# A nanobody against a Corynebacterium DNA-binding protein

The starting design is a nanobody that meets its target, a DNA-binding protein from Corynebacterium, with all three CDR loops and part of its framework.

The target sequence is: MFHDDALNASSGQLSDRTSTRIRTCVATRERKPDRELLRVVESPEFPGVILPDPKRRMPGRGAWLTPSIDALDLAEQRRAFGRALRVSTTVDAGHVRTYLAENAGPDFCKED

The starting nanobody is: EVQLVESGGGLVQAGGSLRLSCVASGIAVEDHYLAWYRQPPGNERDWVATIILKITLYADSVKGRFTVSRDNAKNTLYLQMNSLEPEDTATYYCWDYNNAIWGQGTLVTVSS

This is the structural model for those sequences.
């Protein structure tokens, strides 16, 4: 849920000092607050292996994914990880799938 | 200040077992991407194993013989090495991807 209340149209002060950031889901192309998305990164040791980064601590280029199996399937179908992460090899998102199966749901805006 | 301190190395006969420890300070091991690397005499450092979240990854040469784990209460990363071979002789280092920091290393010598 965005912090913008329709009750009070502030004069252009939409960007505040909160940590709300808007990112584009690599699968659906929807723009969402980053707390509603899972950051994923390429493994430093295995080119093409994509890892979940729910605490956003992994260095390097990341991509953002709606945290659902459907979104993951769509990203794989569209080969979205390769383009977003600039991966030149076959993409393996198996670890992301396992993570989502264990943790994902409509309420993935909070990590632990 | 972030520090990683390895211990547990030594001389062991082929076929033996050894457990290495990496005690961290300045970080929580449960929150970081951590790895073991090794440097055989006269060679470059080779990746051994990585632990991130509940995911463990292993180099093919150690898969099935080595197990990486951590103890969050002791803030310690472990490498259990079983069925050791002379080719496992190396200085073993722990690595924190998030801070790009190495430990000082611990020497493992496997005699035939």
């Amino acid at each position: 849920m965005f912090h913008d209340d329709a009750l009070n149209a502030s004069s252009g002060q939409l960007s505040d000092r909160t940590s709300t950031r808007i990112r584009t889901c690599v699968a659906t192309r929807e723009r969402k607050p980053d707390r509603e998305l899972l950051r994923v990164v390429e493994s430093p040791e295995f080119p093409g292996v994509i890892l979940p980064d729910p605490k956003r601590r992994m260095p390097g280029r990341g991509a953002w994914l709606t945290p659902s199996i459907d979104a993951l399937d769509l990203a794989e179908q569209r080969r979205a990880f390769g383009r977003a992460l600039r991966v030149s090899t076959t993409v393996d998102a198996g670890h992301v799938r396992t993570y989502l199966a264990e943790n994902a749901g409509p309420d993935f805006c909070k990590e632990d | 200040e972030v520090q990683l301190v390895e211990s547990g190395g030594g001389l062991v006969q082929a076929g033996g077992s050894l457990r290495l420890s990496c005690v961290a300070s300045g970080i929580a091991v449960e929150d970081h991407y951590l790895a073991w690397y090794r440097q055989p005499p006269g060679n470059e450092r080779d990746w051994v194993a990585t632990i991130i979240l509940k995911i463990t990854l292993y180099a093919d040469s150690v898969k099935g013989r080595f197990t990486v784990s951590r103890d969050n209460a002791k803030n310690t990363l472990y490498l259990q090495m079983n069925s050791l071979e002379p080719e496992d002789t190396a200085t073993y280092y722990c690595w924190d991807y998030n801070n790009a920091i190495w430990g000082q290393g611990t020497l493992v010598t496997v005699s035939s």

Residues are numbered sequentially along each chain, not by an antibody scheme. Every structure and every effect on binding described here is computed, not measured.

In CDR1, the binder's D31 forms a salt bridge with target K55, while Y33 hydrogen-bonds to target D53 and lies against D53 and M58. CDR2 sets I52, L53, I55 and L57 against a surface that includes target L51, P52 and the helix bearing H95 and Y99. Framework residues Y37 and W47, with Y97 of CDR3, gather around the target loop containing E45, and the binder's N98 meets target R57. Each step makes its replacements in the binder, starting from the best design so far.

## CDR3 and the CDR2 patch

Does Y97V leave the affinity of the binder intact? No, predicted affinity drops sharply. The tyrosine rests on target P44 and E45 and donates a hydrogen bond to E45. With valine, the binder has no reliable placement on the target. A short side chain that branches close to the backbone probably cannot reach far enough to replace those contacts.

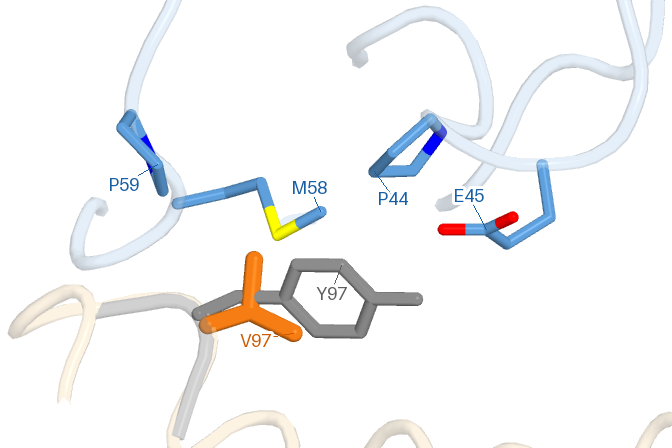
Y97V is overlaid on the earlier pose near target P44, E45, M58 and P59, with the old side chain gray, the new one orange and target residues blue. The close-ups each come from a single predicted structure, whose polar contacts are dashed; some don't hold up in repeat predictions, and the text doesn't count them.

Does a variant carrying I55L and N98D bind more tightly than the best design so far? No, predicted binding is weaker. I55 fits against target P52 and H95, and N98 touches target R57 and hydrogen-bonds to its backbone. One replacement shifts a branch point and the other turns an amide into an acid. The resulting pose is uncertain, and either change could be responsible.

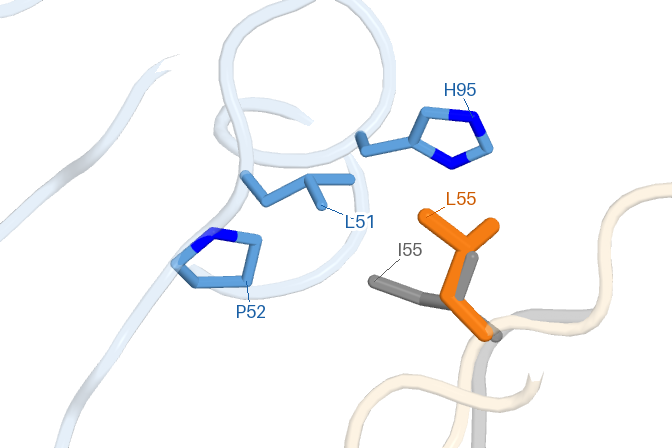
I55L is laid onto the earlier pose beside target L51, P52 and H95.

Is binding better after Y97K, or not? It is predicted to be much worse. Lysine might seem a natural partner for target E45, but no dependable pose emerges. A flexible, charged chain is probably a poor substitute for the ring that covers target P44 and E45.

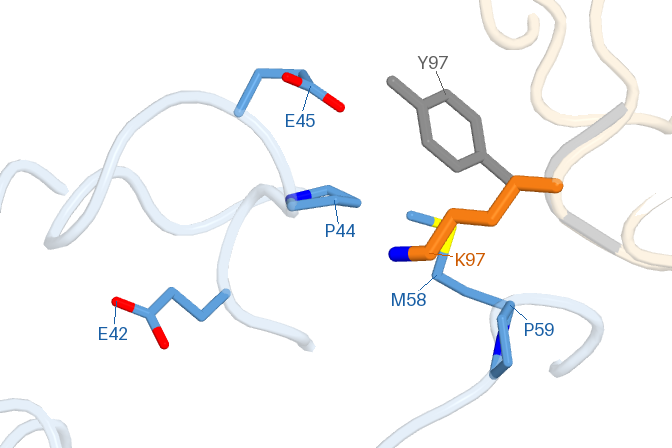
Y97K is superimposed on the earlier pose, with target E42, P44, E45, M58 and P59.

If I55S were made, would binding suffer? Yes, the predicted loss is large, and the binder's position becomes unclear. Serine is small and polar, and offers little of the hydrocarbon surface that isoleucine presents to target P52 and H95. This lone replacement suggests that the nonpolar contact matters.

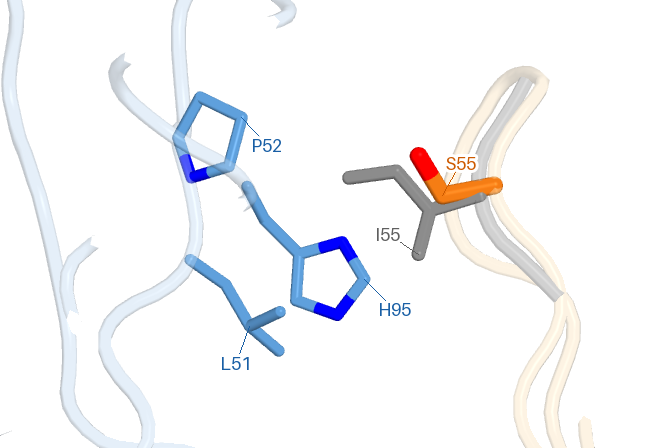
I55S is shown on the earlier pose next to target L51, P52 and H95.

Do D31F and I55F together preserve affinity? No, computed affinity falls steeply, and no convincing complex forms. The first removes the acid that pairs with target K55, and the second puts a broad ring where isoleucine fits against target P52 and H95. Lost charge pairing and crowding are both plausible causes.

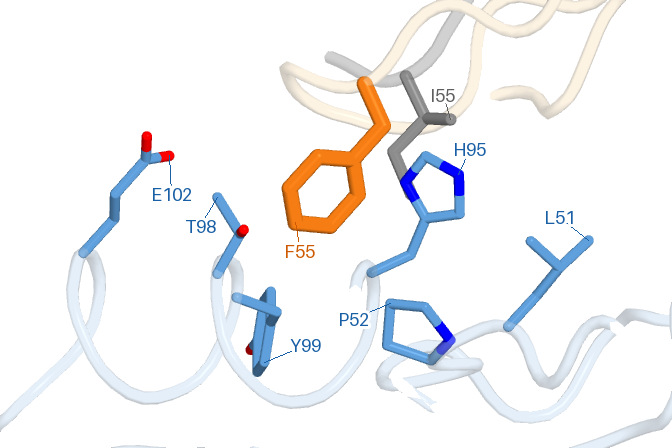
I55F is shown with target L51, P52, H95, T98, Y99 and E102.

## CDR1 and the surface around target P52

Does the Y33F variant hold the target more tightly? No, binding is predicted to be far weaker. Phenylalanine keeps the ring that lies against target D53 and M58 but lacks the hydroxyl for the hydrogen bond to D53. That small deletion leaves the pose unresolved, which suggests that the hydroxyl helps anchor the binder.

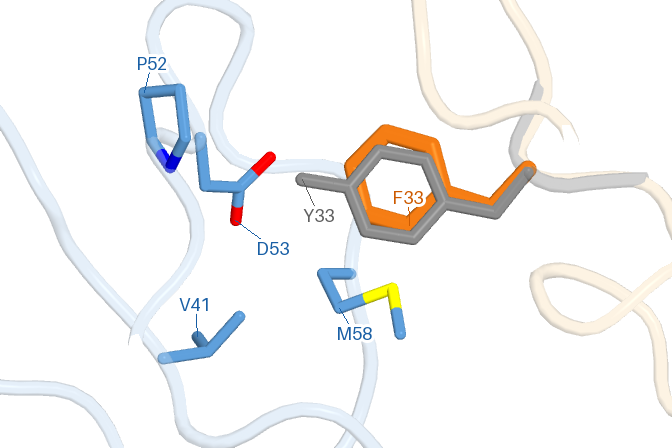
Y33F is overlaid on the earlier pose among target V41, P52, D53 and M58.

Is binding better after I55W and Y97K, or not? It is much worse in the prediction, with no trustworthy pose. Tryptophan may be too bulky for the spot beside target P52 and H95. However, Y97K is very damaging alone, so this step says little about the tryptophan.

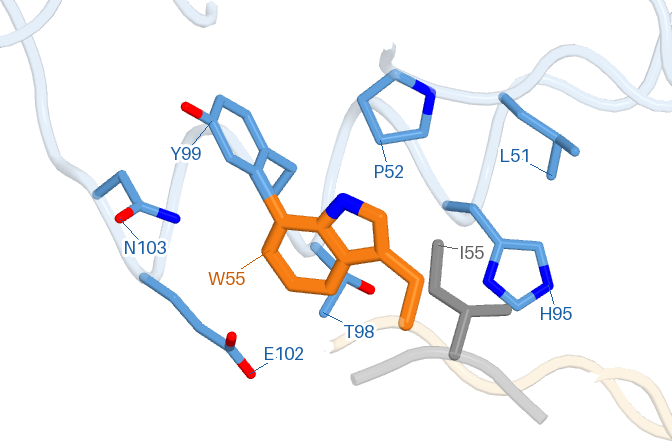
I55W is shown beside target L51, P52, H95, T98, Y99, E102 and N103.

If Y33L and L57I were made, would binding suffer? Yes, modelled binding suffers badly, and the binder finds no settled position. Leucine at 33 gives up both the ring and the hydrogen bond to target D53. Isoleucine at 57 reshapes a side chain that touches target F46 and H95. Given the result for Y33F, the missing hydroxyl could be enough, though the two replacements are not separated.

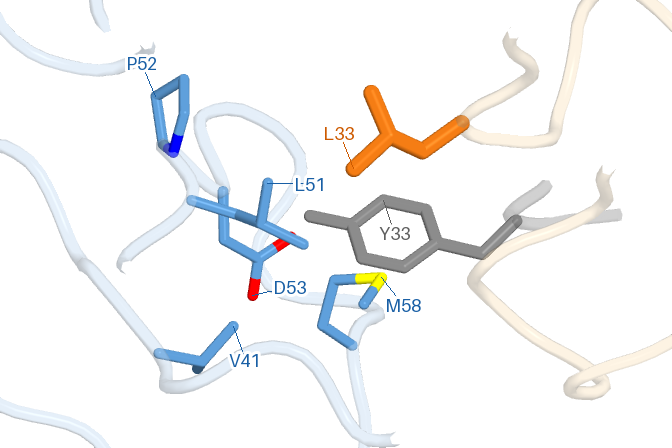
Y33L is shown among target V41, L51, P52, D53 and M58.

Does L53G leave affinity intact? No, predicted affinity drops a long way. The leucine nestles against target P52, P54 and Y99, whose rings suit a nonpolar partner. Glycine removes that side chain and may also loosen CDR2, either of which could explain why the pose is no longer well defined.

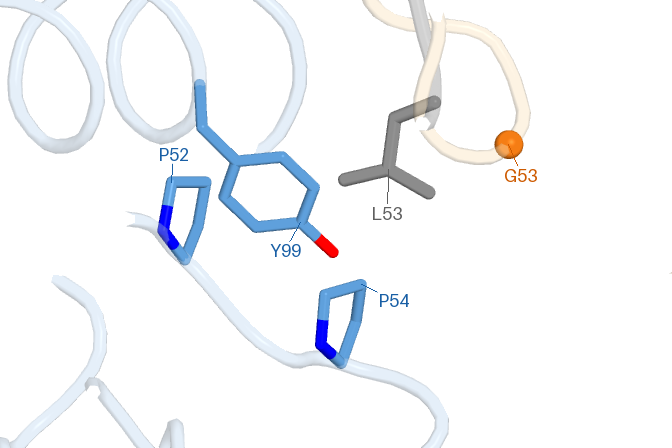
L53G is shown facing target P52, P54 and Y99.

## Around target R57 and M58

Does a variant with H32E and N98F bind more tightly than the best design so far? Yes, it is predicted to bind far more tightly. The histidine only grazes target R57, whereas the glutamate forms a salt bridge with it. At 98, phenylalanine gives up the hydrogen bond to the backbone of R57 but lies against that residue. Arginine suits both partners, since it has a positive charge for an acid and a long, flat surface for a ring. The gain belongs to the pair, and both replacements are carried forward.

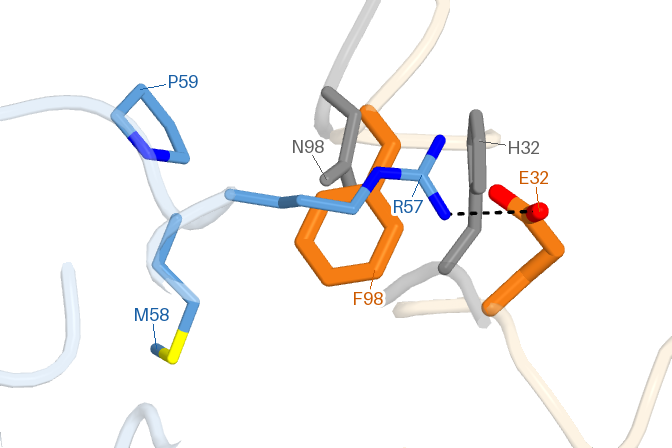
N98F and H32E are shown with target R57, M58 and P59.

Is binding better after Y97L, or not? Better, yes, according to the prediction. The tyrosine's contacts with target P44 and E45 give way to leucine contacts with target M58 and P59, and the binder's Y33 now rests against E45. Leucine reaches farther than valine and lacks lysine's charge, which may be why it suits this nonpolar spot. Those two were tried before H32E and N98F, though, so the comparison is imperfect. Y97L is kept.

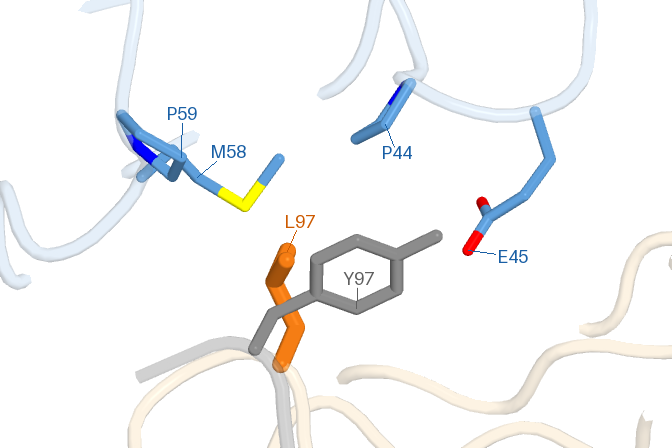
Y97L is shown among target P44, E45, M58 and P59.

If E32R and Y33F were made, would binding suffer? Yes, a severe loss is predicted, and the complex cannot be placed with confidence. Arginine at 32 puts a positive charge where the salt bridge to target R57 needs a negative one. In the best design so far, Y33 hydrogen-bonds to target E45 instead of D53, and phenylalanine cannot make that bond. Both changes may contribute.

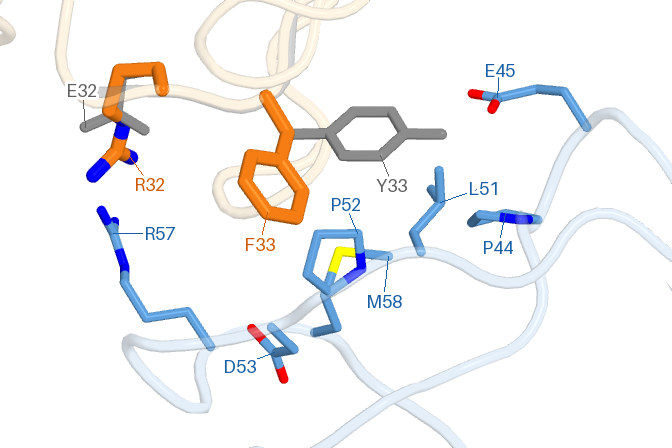
Y33F and E32R are laid onto the earlier pose, with target P44, E45, L51, P52, D53, R57 and M58.

Does F98E leave affinity intact? No, predicted affinity drops sharply. The glutamate still touches target R57 and even forms a salt bridge with it, but the ring's contact with target M58 is gone. The binder's L97 also loses M58 while picking up target P44. With E32 already supplying an acid for R57, nonpolar cover appears to be worth more here than another charge pair.

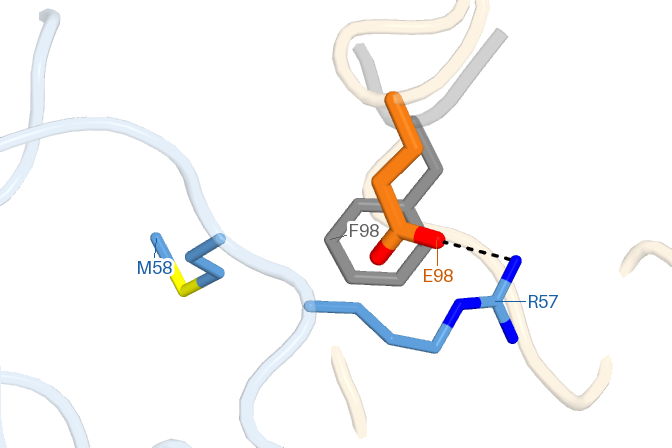
F98E is shown beside target R57 and M58.

## Around target E45 and L51

Does a variant with T50N and L57V bind more tightly? No, computed binding is far weaker, and the pose is doubtful. In the best design so far, T50 hydrogen-bonds to target E45, and L57 touches target V49 and H95. Asparagine changes the geometry of the hydrogen-bond donor, and valine shortens the nonpolar reach. Their effects cannot be told apart.

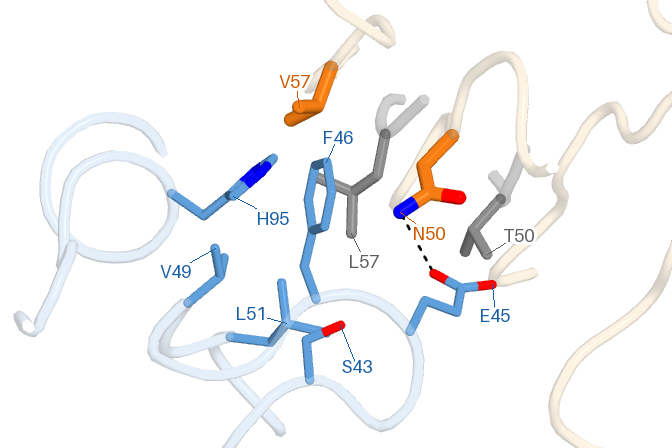
L57V and T50N are shown with target S43, E45, F46, V49, L51 and H95.

Is binding better after I52Y, or not? Yes, it is predicted to be better. By this stage the isoleucine has no persistent contact with the target. Tyrosine lies against target L51 and hydrogen-bonds to the backbone of target P52. These gains apparently outweigh the loss of the salt bridge from D31 to target K55 and of the contact from L53 to target P52. I52Y is carried forward.

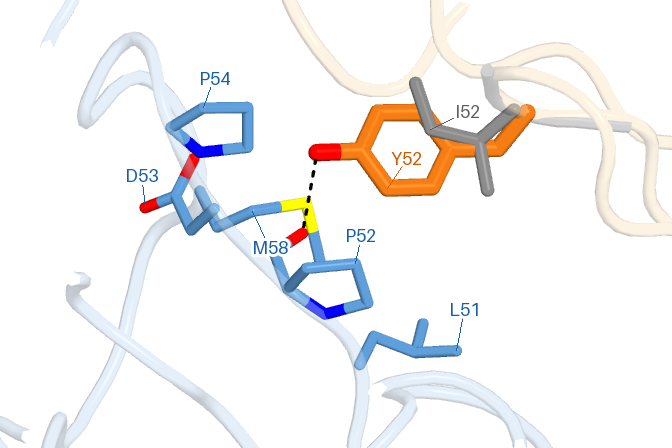
I52Y is shown with target L51, P52, D53, P54 and M58.

If Y33F and A35P were made, would binding suffer? Yes, predicted binding is weaker. Phenylalanine keeps the contacts with target P44, E45, L51 and M58 but loses the hydrogen bond to E45. Proline presses against E45, which alanine scarcely reaches, and the binder's D31 regains its salt bridge with target K55. The missing hydroxyl fits the earlier results at 33, although proline could also strain the backbone.

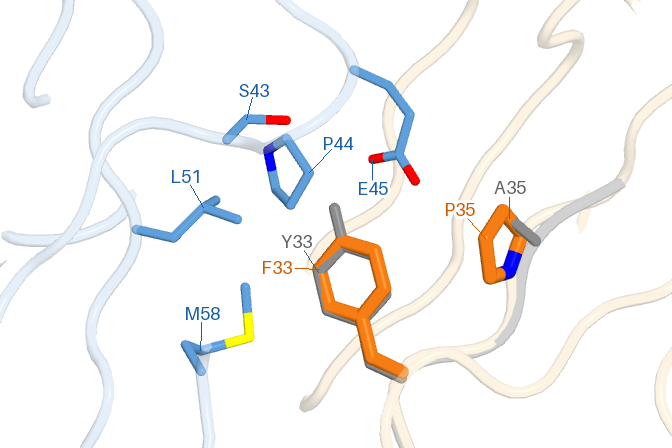
Y33F and A35P are shown near target S43, P44, E45, L51 and M58.

## The whole interface

The best design overall carries H32E, I52Y, Y97L and N98F. It is predicted to bind far better than the starting nanobody, and its modelled interface is well defined.

Its sequence is: EVQLVESGGGLVQAGGSLRLSCVASGIAVEDEYLAWYRQPPGNERDWVATIYLKITLYADSVKGRFTVSRDNAKNTLYLQMNSLEPEDTATYYCWDLFNAIWGQGTLVTVSS

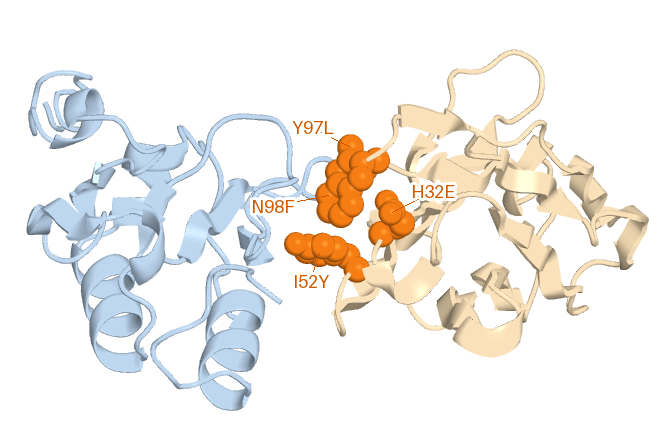
The final complex has the target in pale blue, the binder in pale orange and the side chains that differ from the start as orange spheres.

What does this target want from a binder? Around target R57, M58 and P59, the predictions favor an acid at binder position 32, an aromatic ring at 98 and leucine at 97, with the backbone of D31 adding a hydrogen bond to R57. Around target E45, they favor hydroxyl donors, supplied by the binder's Y33, Y37 and T50, with W47 lying alongside.

Along the target's L51 and P52 strand and its nearby helix, they favor well-fitted nonpolar side chains at binder positions 53, 55 and 57, and a tyrosine at 52 that both packs and bonds to the target backbone. The binder's K54 pairs with target E102, though no step tests it.

The predictions argue against removing the hydroxyl of Y33, cutting L53 down to glycine or I55 to serine, placing valine or lysine at 97, and trading F98 for an acid. Bulky rings at 55, a positive charge at 32 and the changes tried at 50 and 57 also appear only in variants predicted to bind worse, but always alongside another replacement, so the case against them is less certain.